# Side-chain chemistry at an antibody interface with an HNH domain protein

A site that mixes small nonpolar patches with charges of both signs poses a chemical problem: a binder must cover the patches while compensating the polar groups it removes from water. The target here, an HNH domain-containing protein from the Terrabacteria group, presented such a surface across its helices, strands and loops. The binder was an antibody Fv.

Target sequence: MAKTSKSANRCVYCGSEGPLTVDHVVPISRWREFGVRRMVLDNKSNRVWACLPCNHAKGSMSPQEWFERHPDYRERFLKEAKYLSDTVKRIAGLL

Starting design: VH: QVQLVQSGAEVKKPGASVKVSCKASGYTFDAGVINWMRQAPGQGLEWMGWIDTFDGGTTYADKFQGRVTFTLDTSISTAYMELSRLRSDDTAVYYCARDVMTKDKRLDEKWGQGTLVTVSS VL: DVVMTQSPLSLPVTLGQPASISCRSSQSLLFVRGKSLLHWYLQKPGQSPQLLIYLASNRAWGVPDRFSGSGSGTDFTLKISRVEAEDVGVYYCMQVLPGSSTFGQGTKLEIK

Structure prediction before any mutation:
């Protein structure tokens, strides 16, 4: 049994160990723009672990904006973010 | 409003254990890391480790490895720090702290009010 | 272990004047995206510490813009452009590398 969150808690984007924060993949603040209720986004199915620098740099970008700037992060993200809802995946351009 | 409320002051004898609680409100408990620090009277801050509130994973500072245990009771949004085999130099104020990312994507860090643990013969 | 060394340890300042606090790390704190894993805290008398600056240069929520942080790698500086009475307390730097964290010794800022 792993004792550390590190076995599950590298940055989903850059893969680095470091201070991790929760990132909402589709930014909650832009719920109207994506045509969904806020509660759909304020949900575990829209949450990932990201290092503080990545979370800060992503800000309120949509996942498509973010991955256009960082295509290499998208590749790792697809492997690591296994529990996203179909709604979140669709908005992120993954469906 | 995020708030961390800690258990009250304790007086212990050398060799005993102490368990400090840290109850969180105003945020989703399973979305972060709780750090534990202490501060001996008149001294600086010392990091003890952290616990991941999502999966219960821990990291302990080397100095405390083997004497400190962090646990969670997610049903009441509470983290615990237990320190065993207490010595007089464990007399300190113990703090829990947690980061919250604001809607503006600025870090806000909330600290509990502190719990004084006095270890005396 | 990573040793954090602050200077000065005592800092008397005249109200309205600038103040500067130095923090040095025994190991590089560089991380991804050019950020350094270094935070600054203020502990006011009788209070819990509060975060001022994270990742060397980002002001935490609610922190006035007279506080600024700079530096990278091993050498860091916290600056207060104009010291106010409410700035009295002990300032700590903290490294947050994976696996462990350590604080500097603290810098006590007083109004003279």
């Amino acid at each position: 049994m792993a004792k550390t969150s590190k076995s599950a808690n590298r940055c989903v984007y850059c893969g680095s160990e470091g201070p991790l924060t929760v990132d909402h993949v589709v930014p909650i603040s832009r719920w109207r723009e994506f045509g969904v209720r806020r509660m759909v986004l304020d949900n575990k199915s829209n949450r990932v672990w990201a290092c503080l620098p990545c979370n800060h740099a992503k800000g309120s970008m949509s996942p498509q904006e973010w991955f256009e700037r960082h295509p290499d992060y998208r590749e790792r993200f697809l492997k690591e973010a296994k529990y996203l809802s179909d709604t979140v995946k669709r908005i992120a351009g993954l469906l | 409003q995020v708030q961390l409320v800690q258990s009250g002051a304790e007086v212990k004898k050398p060799g005993a254990s102490v368990k400090v609680s840290c109850k969180a409100s105003g945020y989703t408990f399973d979305a972060g890391v709780i750090n534990w620090m202490r501060q001996a009277p008149g001294q600086g801050l010392e990091w003890m480790g952290w616990i991941d509130t999502f999966d219960g994973g821990t990291t302990y500072a080397d100095k405390f490895q083997g004497r400190v245990t962090f646990t969670l009771d997610t049903s009441i949004s509470t983290a615990y720090m237990e320190l065993s085999r207490l010595r007089s130099d464990d007399t300190a104020v113990y703090y829990c702290a947690r980061d919250v990312m604001t809607k503006d994507k600025r870090l806000d860090e909330k600290w509990g009010q502190g719990t004084l643990v006095t270890v005396s013969s | 272990d990573v040793v954090m060394t602050q200077s000065p340890l005592s800092l008397p300042v005249t109200l309205g004047q600038p103040a500067s606090i130095s923090c040095r790390s025994s190991q590089s704190l560089l991380f991804v995206r050019g950020k350094s894993l270094l935070h600054w805290y203020l502990q006011k008398p009788g209070q819990s510490p509060q975060l001022l600056i994270y990742l060397a240069s980002n002001r935490a929520w609610g922190v006035p813009d007279r506080f600024s942080g700079s530096g990278s790698g091993t050498d860091f500086t916290l600056k207060i452009s104009r010291v106010e009475a409410e700035d009295v307390g002990v300032y700590y730097c903290m490294q947050v590398l994976p696996g462990s964290s350590t604080f500097g010794q603290g810098t006590k800022l007083e109004i003279k």

All structures and outcomes came from computational prediction, and none was measured in an experiment. Each mutant was made from, and compared with, the template, meaning the best design up to that point. Binder residues are marked VH or VL, and unmarked residues belong to the target. Numbering runs sequentially along each chain and follows no antibody scheme.

## The VL loops

VL Val96Thr, in CDR-L3, came out far behind the starting design in the prediction. The valine had only grazed Pro19, and the mutant could not be placed reliably on the target. Threonine is similar in shape but exchanges a methyl for a hydroxyl, so the position may have needed a nonpolar group, although so light a contact hardly explained the size of the loss.

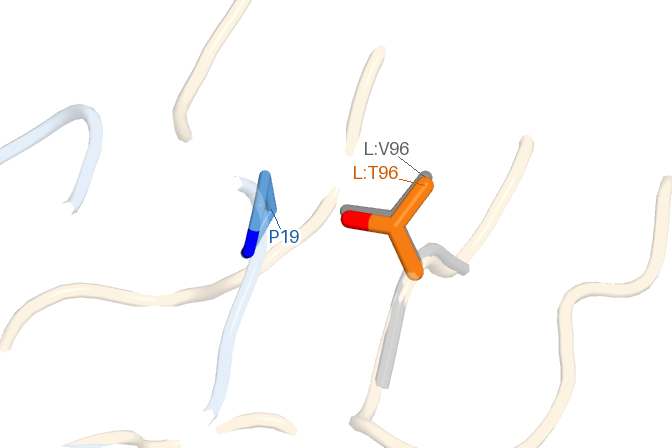
VL Val96Thr near Pro19, with the mutant laid onto the template's pose, the old side chain gray, the new one orange and the target blue. Each close-up shows one of several predicted models, with close polar atoms joined by dashes; some don't hold up in repeat predictions, and the text doesn't count them.

Computed binding fell sharply with VL Val32Tyr + Arg33Lys + Leu55Phe, spanning CDR-L1 and CDR-L2. All three original residues had rested against Pro53 in a target helix, with VL Arg33 also reaching Cys54 and Ala57, and VL Leu55 reaching Leu52. The mutant again gave no trustworthy complex. Two added aromatic rings might have crowded the helix, but no single replacement could be blamed, and the starting design remained the template.

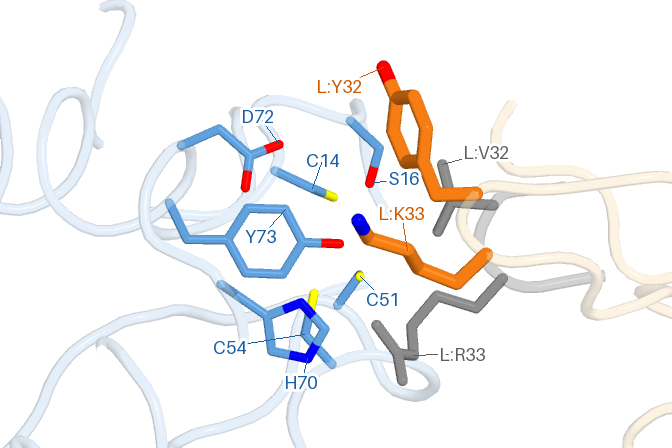
VL Val32Tyr + Arg33Lys, with target residues including Cys14, Ser16, Cys54 and Tyr73.

## CDR-H3, CDR-H2 and CDR-L1

VL aside, the CDR-H3 mutant VH Lys103Glu was predicted to bind far better and became the template. The lysine had made no lasting contact, whereas the glutamate lay against Ile28 and formed a salt bridge with Arg38. Elsewhere, VL Asn58 met His56 and VH Trp50 left Ser5. The gain plausibly came from removing a positive charge near Arg38 and engaging Ile28; this comparison did not isolate the worth of the salt bridge.

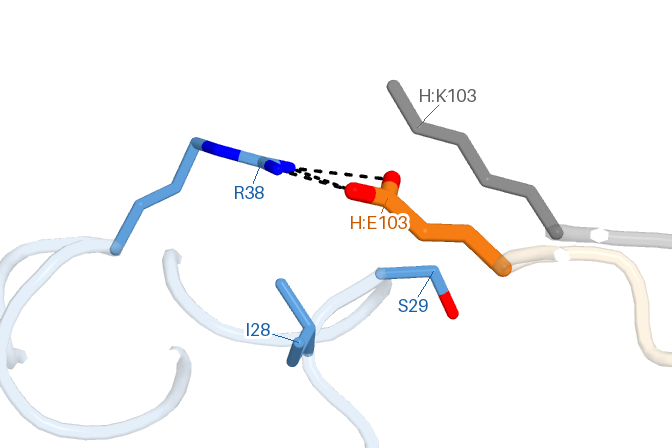
VH Lys103Glu with Ile28, Ser29 and Arg38.

With VH Trp50Asn, in CDR-H2, the modelled interface improved, and the replacement was carried forward. The tryptophan had merely brushed Asn9, and the asparagine had no persistent target partner, but VH Phe54 gained contact with Trp49. The benefit therefore seemed indirect: removing a bulky, little-used ring may have let the loop settle against the target strand.

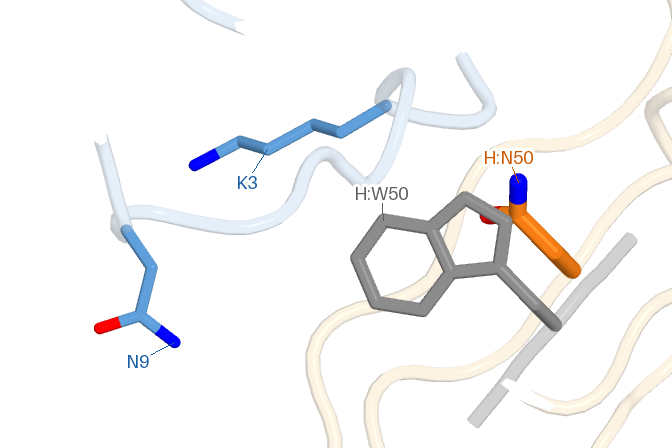
VH Trp50Asn with Lys3 and Asn9.

VL Arg33His, in CDR-L1, was computed to be favorable and entered the template. Histidine preserved the arginine's contacts with Pro53, Cys54 and Ala57, and added both packing and a hydrogen bond with Tyr73. VL Leu37 also gained Pro53, and VL Leu55 gained His56. A compact ring capable of hydrogen bonding apparently suited this spot better than a long, flexible cation.

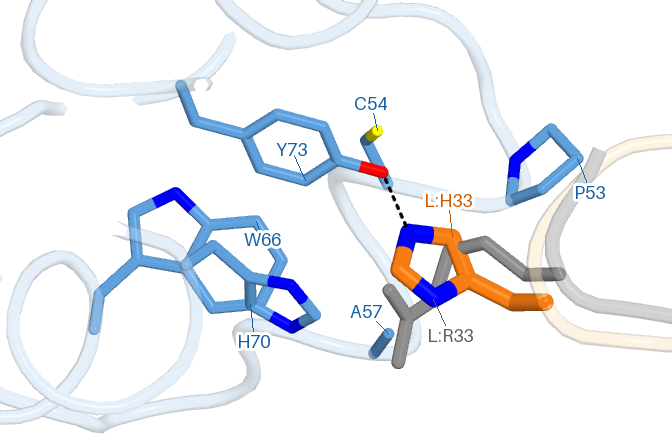
VL Arg33His among Pro53, Cys54, Ala57, Trp66, His70 and Tyr73.

## The VH side of the interface

VH Gly57Ala, in CDR-H2, left computed binding essentially unchanged and was not retained. Glycine had skimmed Ser5 and Lys6, while alanine sat against Ser7. Trading one small contact for another near the target's amino terminus seemed to matter little.

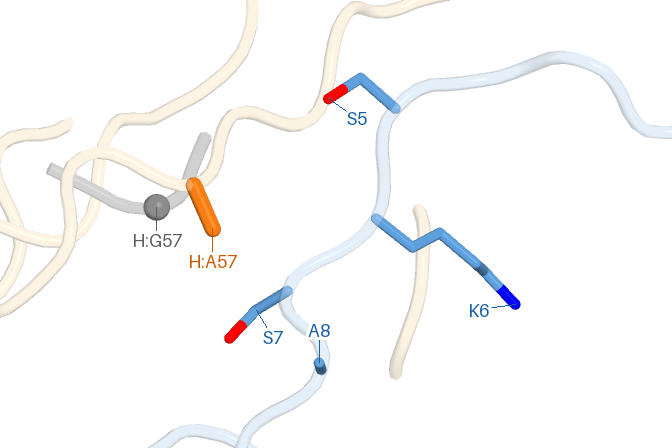
VH Gly57Ala beside Ser5, Lys6, Ser7 and Ala8.

The modelled interface deteriorated with VH Leu107Ile, in CDR-H3, so leucine stayed. Both isomers contacted Leu52, but in the mutant VL Tyr54 lost its packing and hydrogen bond with His56. Isoleucine branches closer to the backbone and may have disturbed the local fit; the lost contacts could have been a symptom of that disturbance without causing the decline.

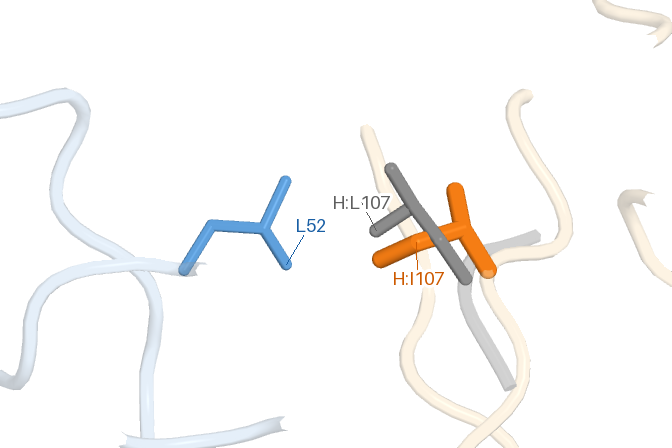
VH Leu107Ile beside Leu52.

VH Ala31Glu, in CDR-H1, came out level with the template, which was kept. Alanine had been in marginal contact with Val22, whereas glutamate lay along Arg47 and formed a salt bridge with it. The attraction may only have repaid the cost of desolvating the charges and restraining their side chains.

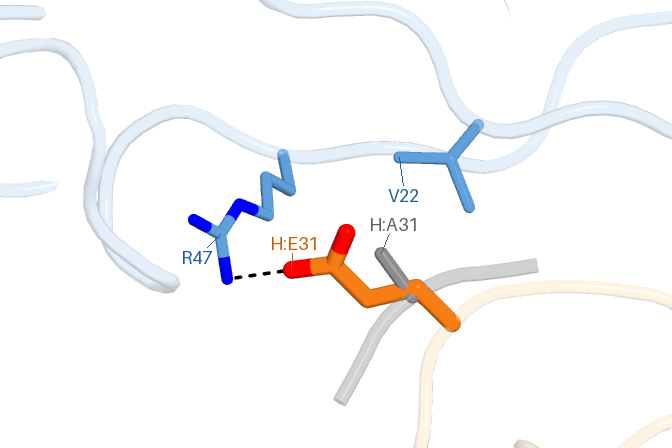
VH Ala31Glu with Val22 and Arg47.

VH Ala31Glu + Phe54Tyr + Asp99Tyr, with a replacement in each VH CDR, came out ahead in the prediction and became the template. VH Glu31 again paired with Arg47 and now also packed against Val22, while VH Tyr54 kept the phenylalanine's contact with Trp49. VH Asp99 had lacked a regular partner, but its successor covered Pro19 and Thr21, a surface chemically suited to an aromatic ring. Since the glutamate alone had been neutral, the gain presumably required at least one tyrosine, although the individual contributions were not separated.

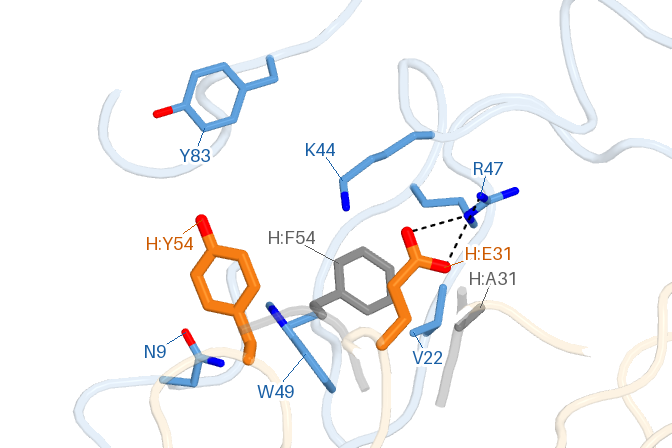
VH Ala31Glu + Phe54Tyr, with target residues including Val22, Lys44, Arg47 and Trp49.

## The VL surface facing Leu52 and Pro53

The framework replacement VL Tyr54Thr made no appreciable difference to predicted binding and was not adopted. Tyrosine had contacted Leu52 and His56, hydrogen bonding to the latter, whereas threonine scarcely reached Leu52. VL His33 also lost a contact it had with Trp66. The tyrosine's interactions thus appeared dispensable.

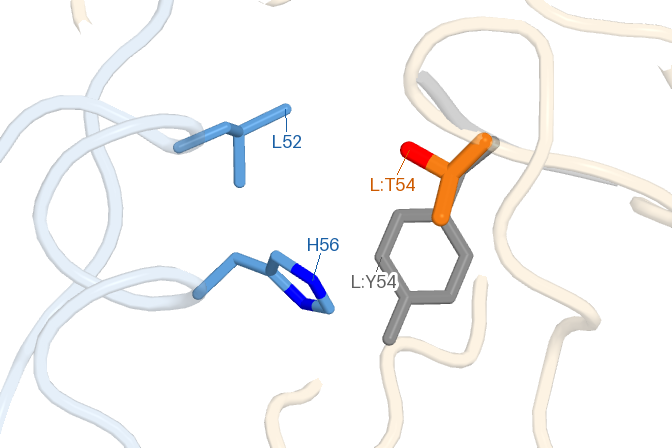
VL Tyr54Thr with Leu52 and His56.

VL Leu37Trp, in CDR-L1, was computed to be strongly unfavorable and was discarded. Tryptophan touched Pro19 and Pro53 just as leucine had, but its surroundings shifted. VH Tyr99 lost Thr21, VL Phe31 lost Ser16, VL Val32 moved from Cys14 to Ser16, and VL His33 picked up Cys14. The indole was probably too large for the space between the prolines and displaced its neighbors.

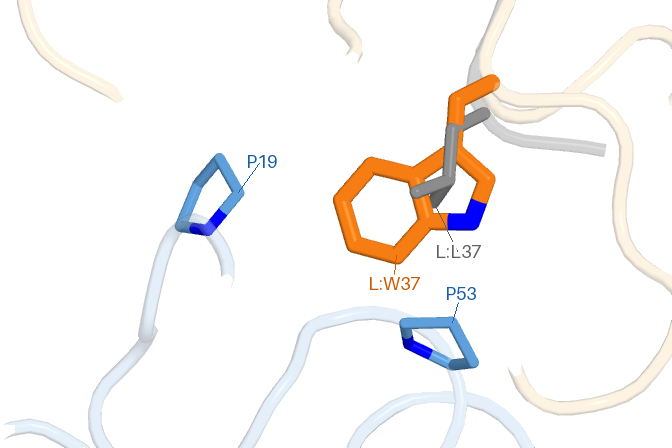
VL Leu37Trp with Pro19 and Pro53.

## The CDR3 loops and their surroundings

Computed binding went down with VH Asp52Leu + Met101Ile + Glu103Ser, leaving the template as it was. In CDR-H2, leucine packed against Asn9 and Trp49, which aspartate had only brushed, while VH Tyr54 lost Trp49. In CDR-H3, isoleucine contacted Thr21 in place of methionine's partner Asn55, and serine gave up Ile28 and Arg38. VL His33 also lost Trp66. These losses may have outweighed the relief of two like-charge approaches, VH Glu103 to Asp42 and VH Lys105 to Lys58, but the decline could not be assigned to one replacement.

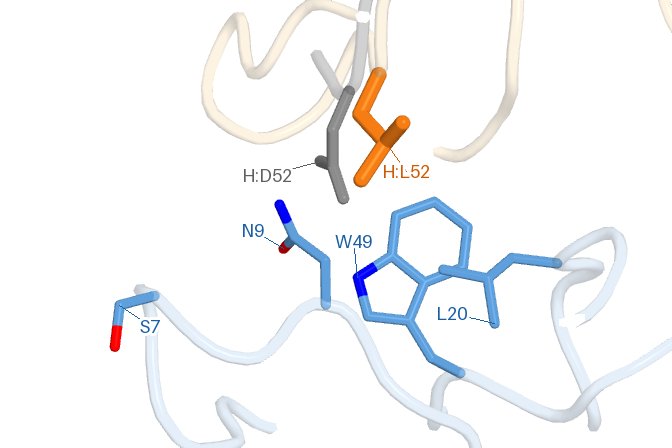
VH Asp52Leu with Ser7, Asn9, Leu20 and Trp49.

VH Leu107Ile + VL Asn58Tyr + VL Pro98Val was predicted to bind much worse and was set aside. The isoleucine retained Leu52. In CDR-L2, tyrosine still touched His56 but lacked the asparagine's hydrogen bond, and in CDR-L3, valine added Gly18 to the proline's contact with Glu17. VL Phe31 gained Cys51 and Pro53, while VH Glu103 lost Ile28 and VL Val96 lost Pro19. The isoleucine had been unfavorable alone in an earlier template, and removing proline may have loosened CDR-L3, but each replacement's share remained unknown.

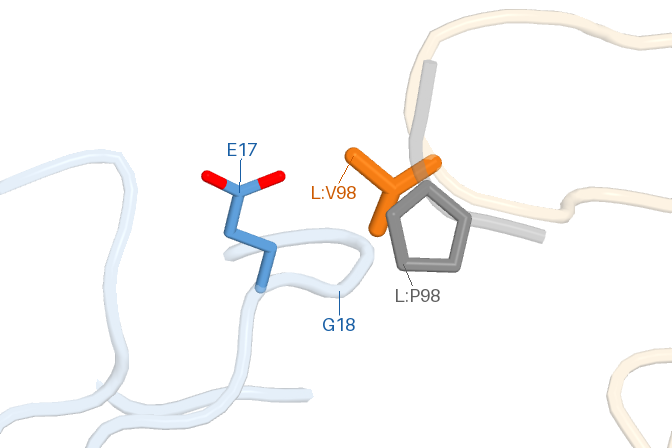
VL Pro98Val beside Glu17 and Gly18.

VH Glu103His, in CDR-H3, was computed to be about neutral, and glutamate was kept. Histidine held the contact with Ile28 while losing both the salt bridge to Arg38 and the like-charge approach to Asp42. Those changes may have cancelled, suggesting that the position did not require a negative charge so long as it reached Ile28 without repelling Arg38.

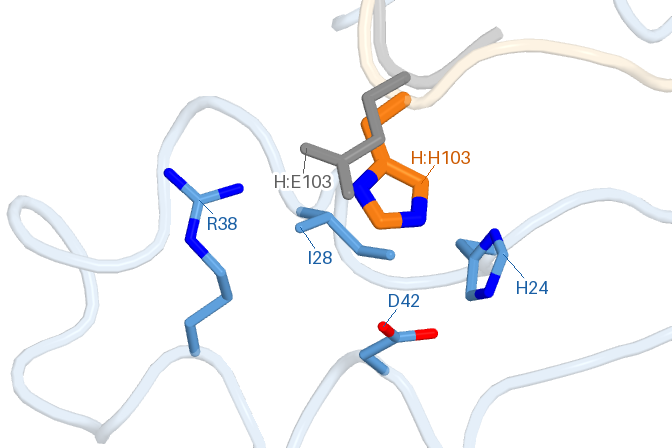
VH Glu103His with His24, Ile28, Arg38 and Asp42.

With VL Tyr54Gly, in the framework, computed binding held steady and the template was unchanged. Glycine kept none of the tyrosine's contacts with Leu52 and His56. VL Leu55 also lost His56, while VH Tyr99 gained Leu52, perhaps in compensation. As with threonine, the ring seemed to offer little net benefit.

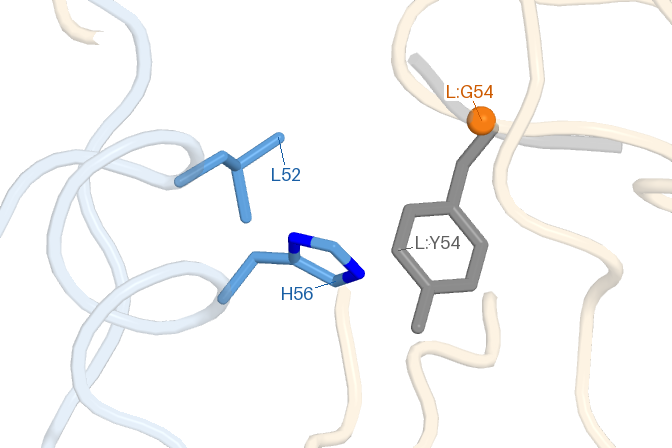
VL Tyr54Gly with Leu52 and His56.

VH Asp52Gln, in CDR-H2, came out neither ahead nor behind in the prediction and was not carried forward. Where aspartate had lightly touched Asn9 and Trp49, glutamine lay against Ser7 and hydrogen bonded to Ser7 and Asn9. VH Tyr54 gained Asn9, and VL His33 lost Trp66. The new hydrogen bonds may simply have replaced equivalent ones to water.

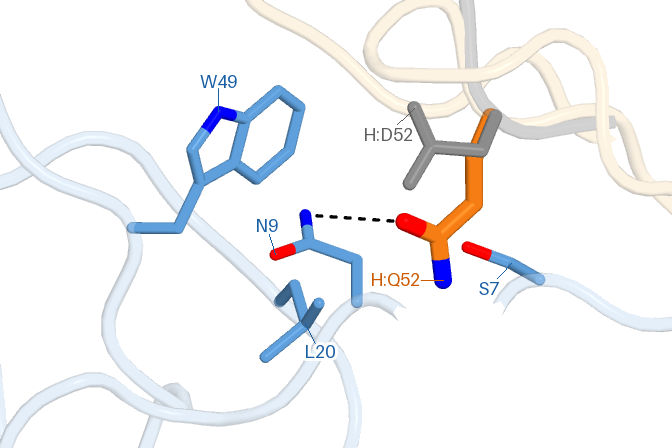
VH Asp52Gln with Ser7, Asn9, Leu20 and Trp49.

## The interface as a whole

The best design of the series carried VH Ala31Glu + Trp50Asn + Phe54Tyr + Asp99Tyr + Lys103Glu together with VL Arg33His. It was predicted to bind far better than the starting design, and its interface was modelled with confidence.

Final design: VH: QVQLVQSGAEVKKPGASVKVSCKASGYTFDEGVINWMRQAPGQGLEWMGNIDTYDGGTTYADKFQGRVTFTLDTSISTAYMELSRLRSDDTAVYYCARYVMTEDKRLDEKWGQGTLVTVSS VL: DVVMTQSPLSLPVTLGQPASISCRSSQSLLFVHGKSLLHWYLQKPGQSPQLLIYLASNRAWGVPDRFSGSGSGTDFTLKISRVEAEDVGVYYCMQVLPGSSTFGQGTKLEIK

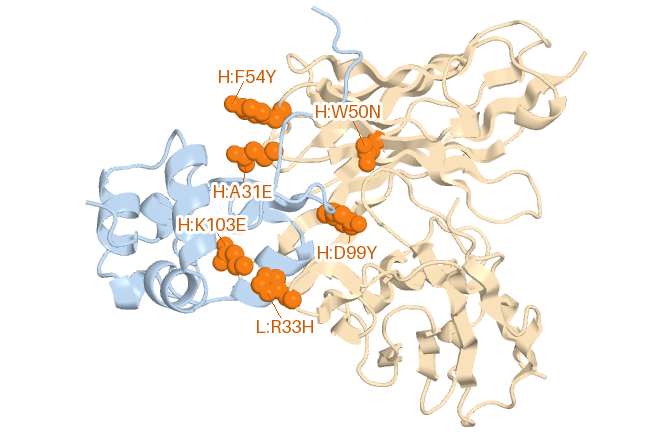
The whole final complex, with the target pale blue, the binder pale orange and side chains that differ from the start as orange spheres.

On VL, the predictions favored moderately sized nonpolar side chains around Pro19, Leu52 and Pro53. VL Val32, VL Leu37, VL Leu55 and VL Val96 supplied these, supported by VH Leu107, while the polar ring of VL His33 reached Tyr73. On VH, they favored glutamate or histidine at position 103 beside Ile28, asparagine over tryptophan at position 50 and, as a group, VH Glu31, VH Tyr54 and VH Tyr99 facing Arg47, Trp49 and Pro19. VH Lys105 paired with Asp23 in both the starting and final designs but was never varied.

The predictions disfavored a bulky ring at VL 37, a polar threonine at VL 96, isoleucine's branching at VH 107 and lysine near Arg38. They tolerated smaller residues at VL 54 and gave no clear reward for an added salt bridge at VH 31 alone or added hydrogen bonds at VH 52. Overall, they favored a close nonpolar fit and compatible charges over the mere accumulation of polar contacts.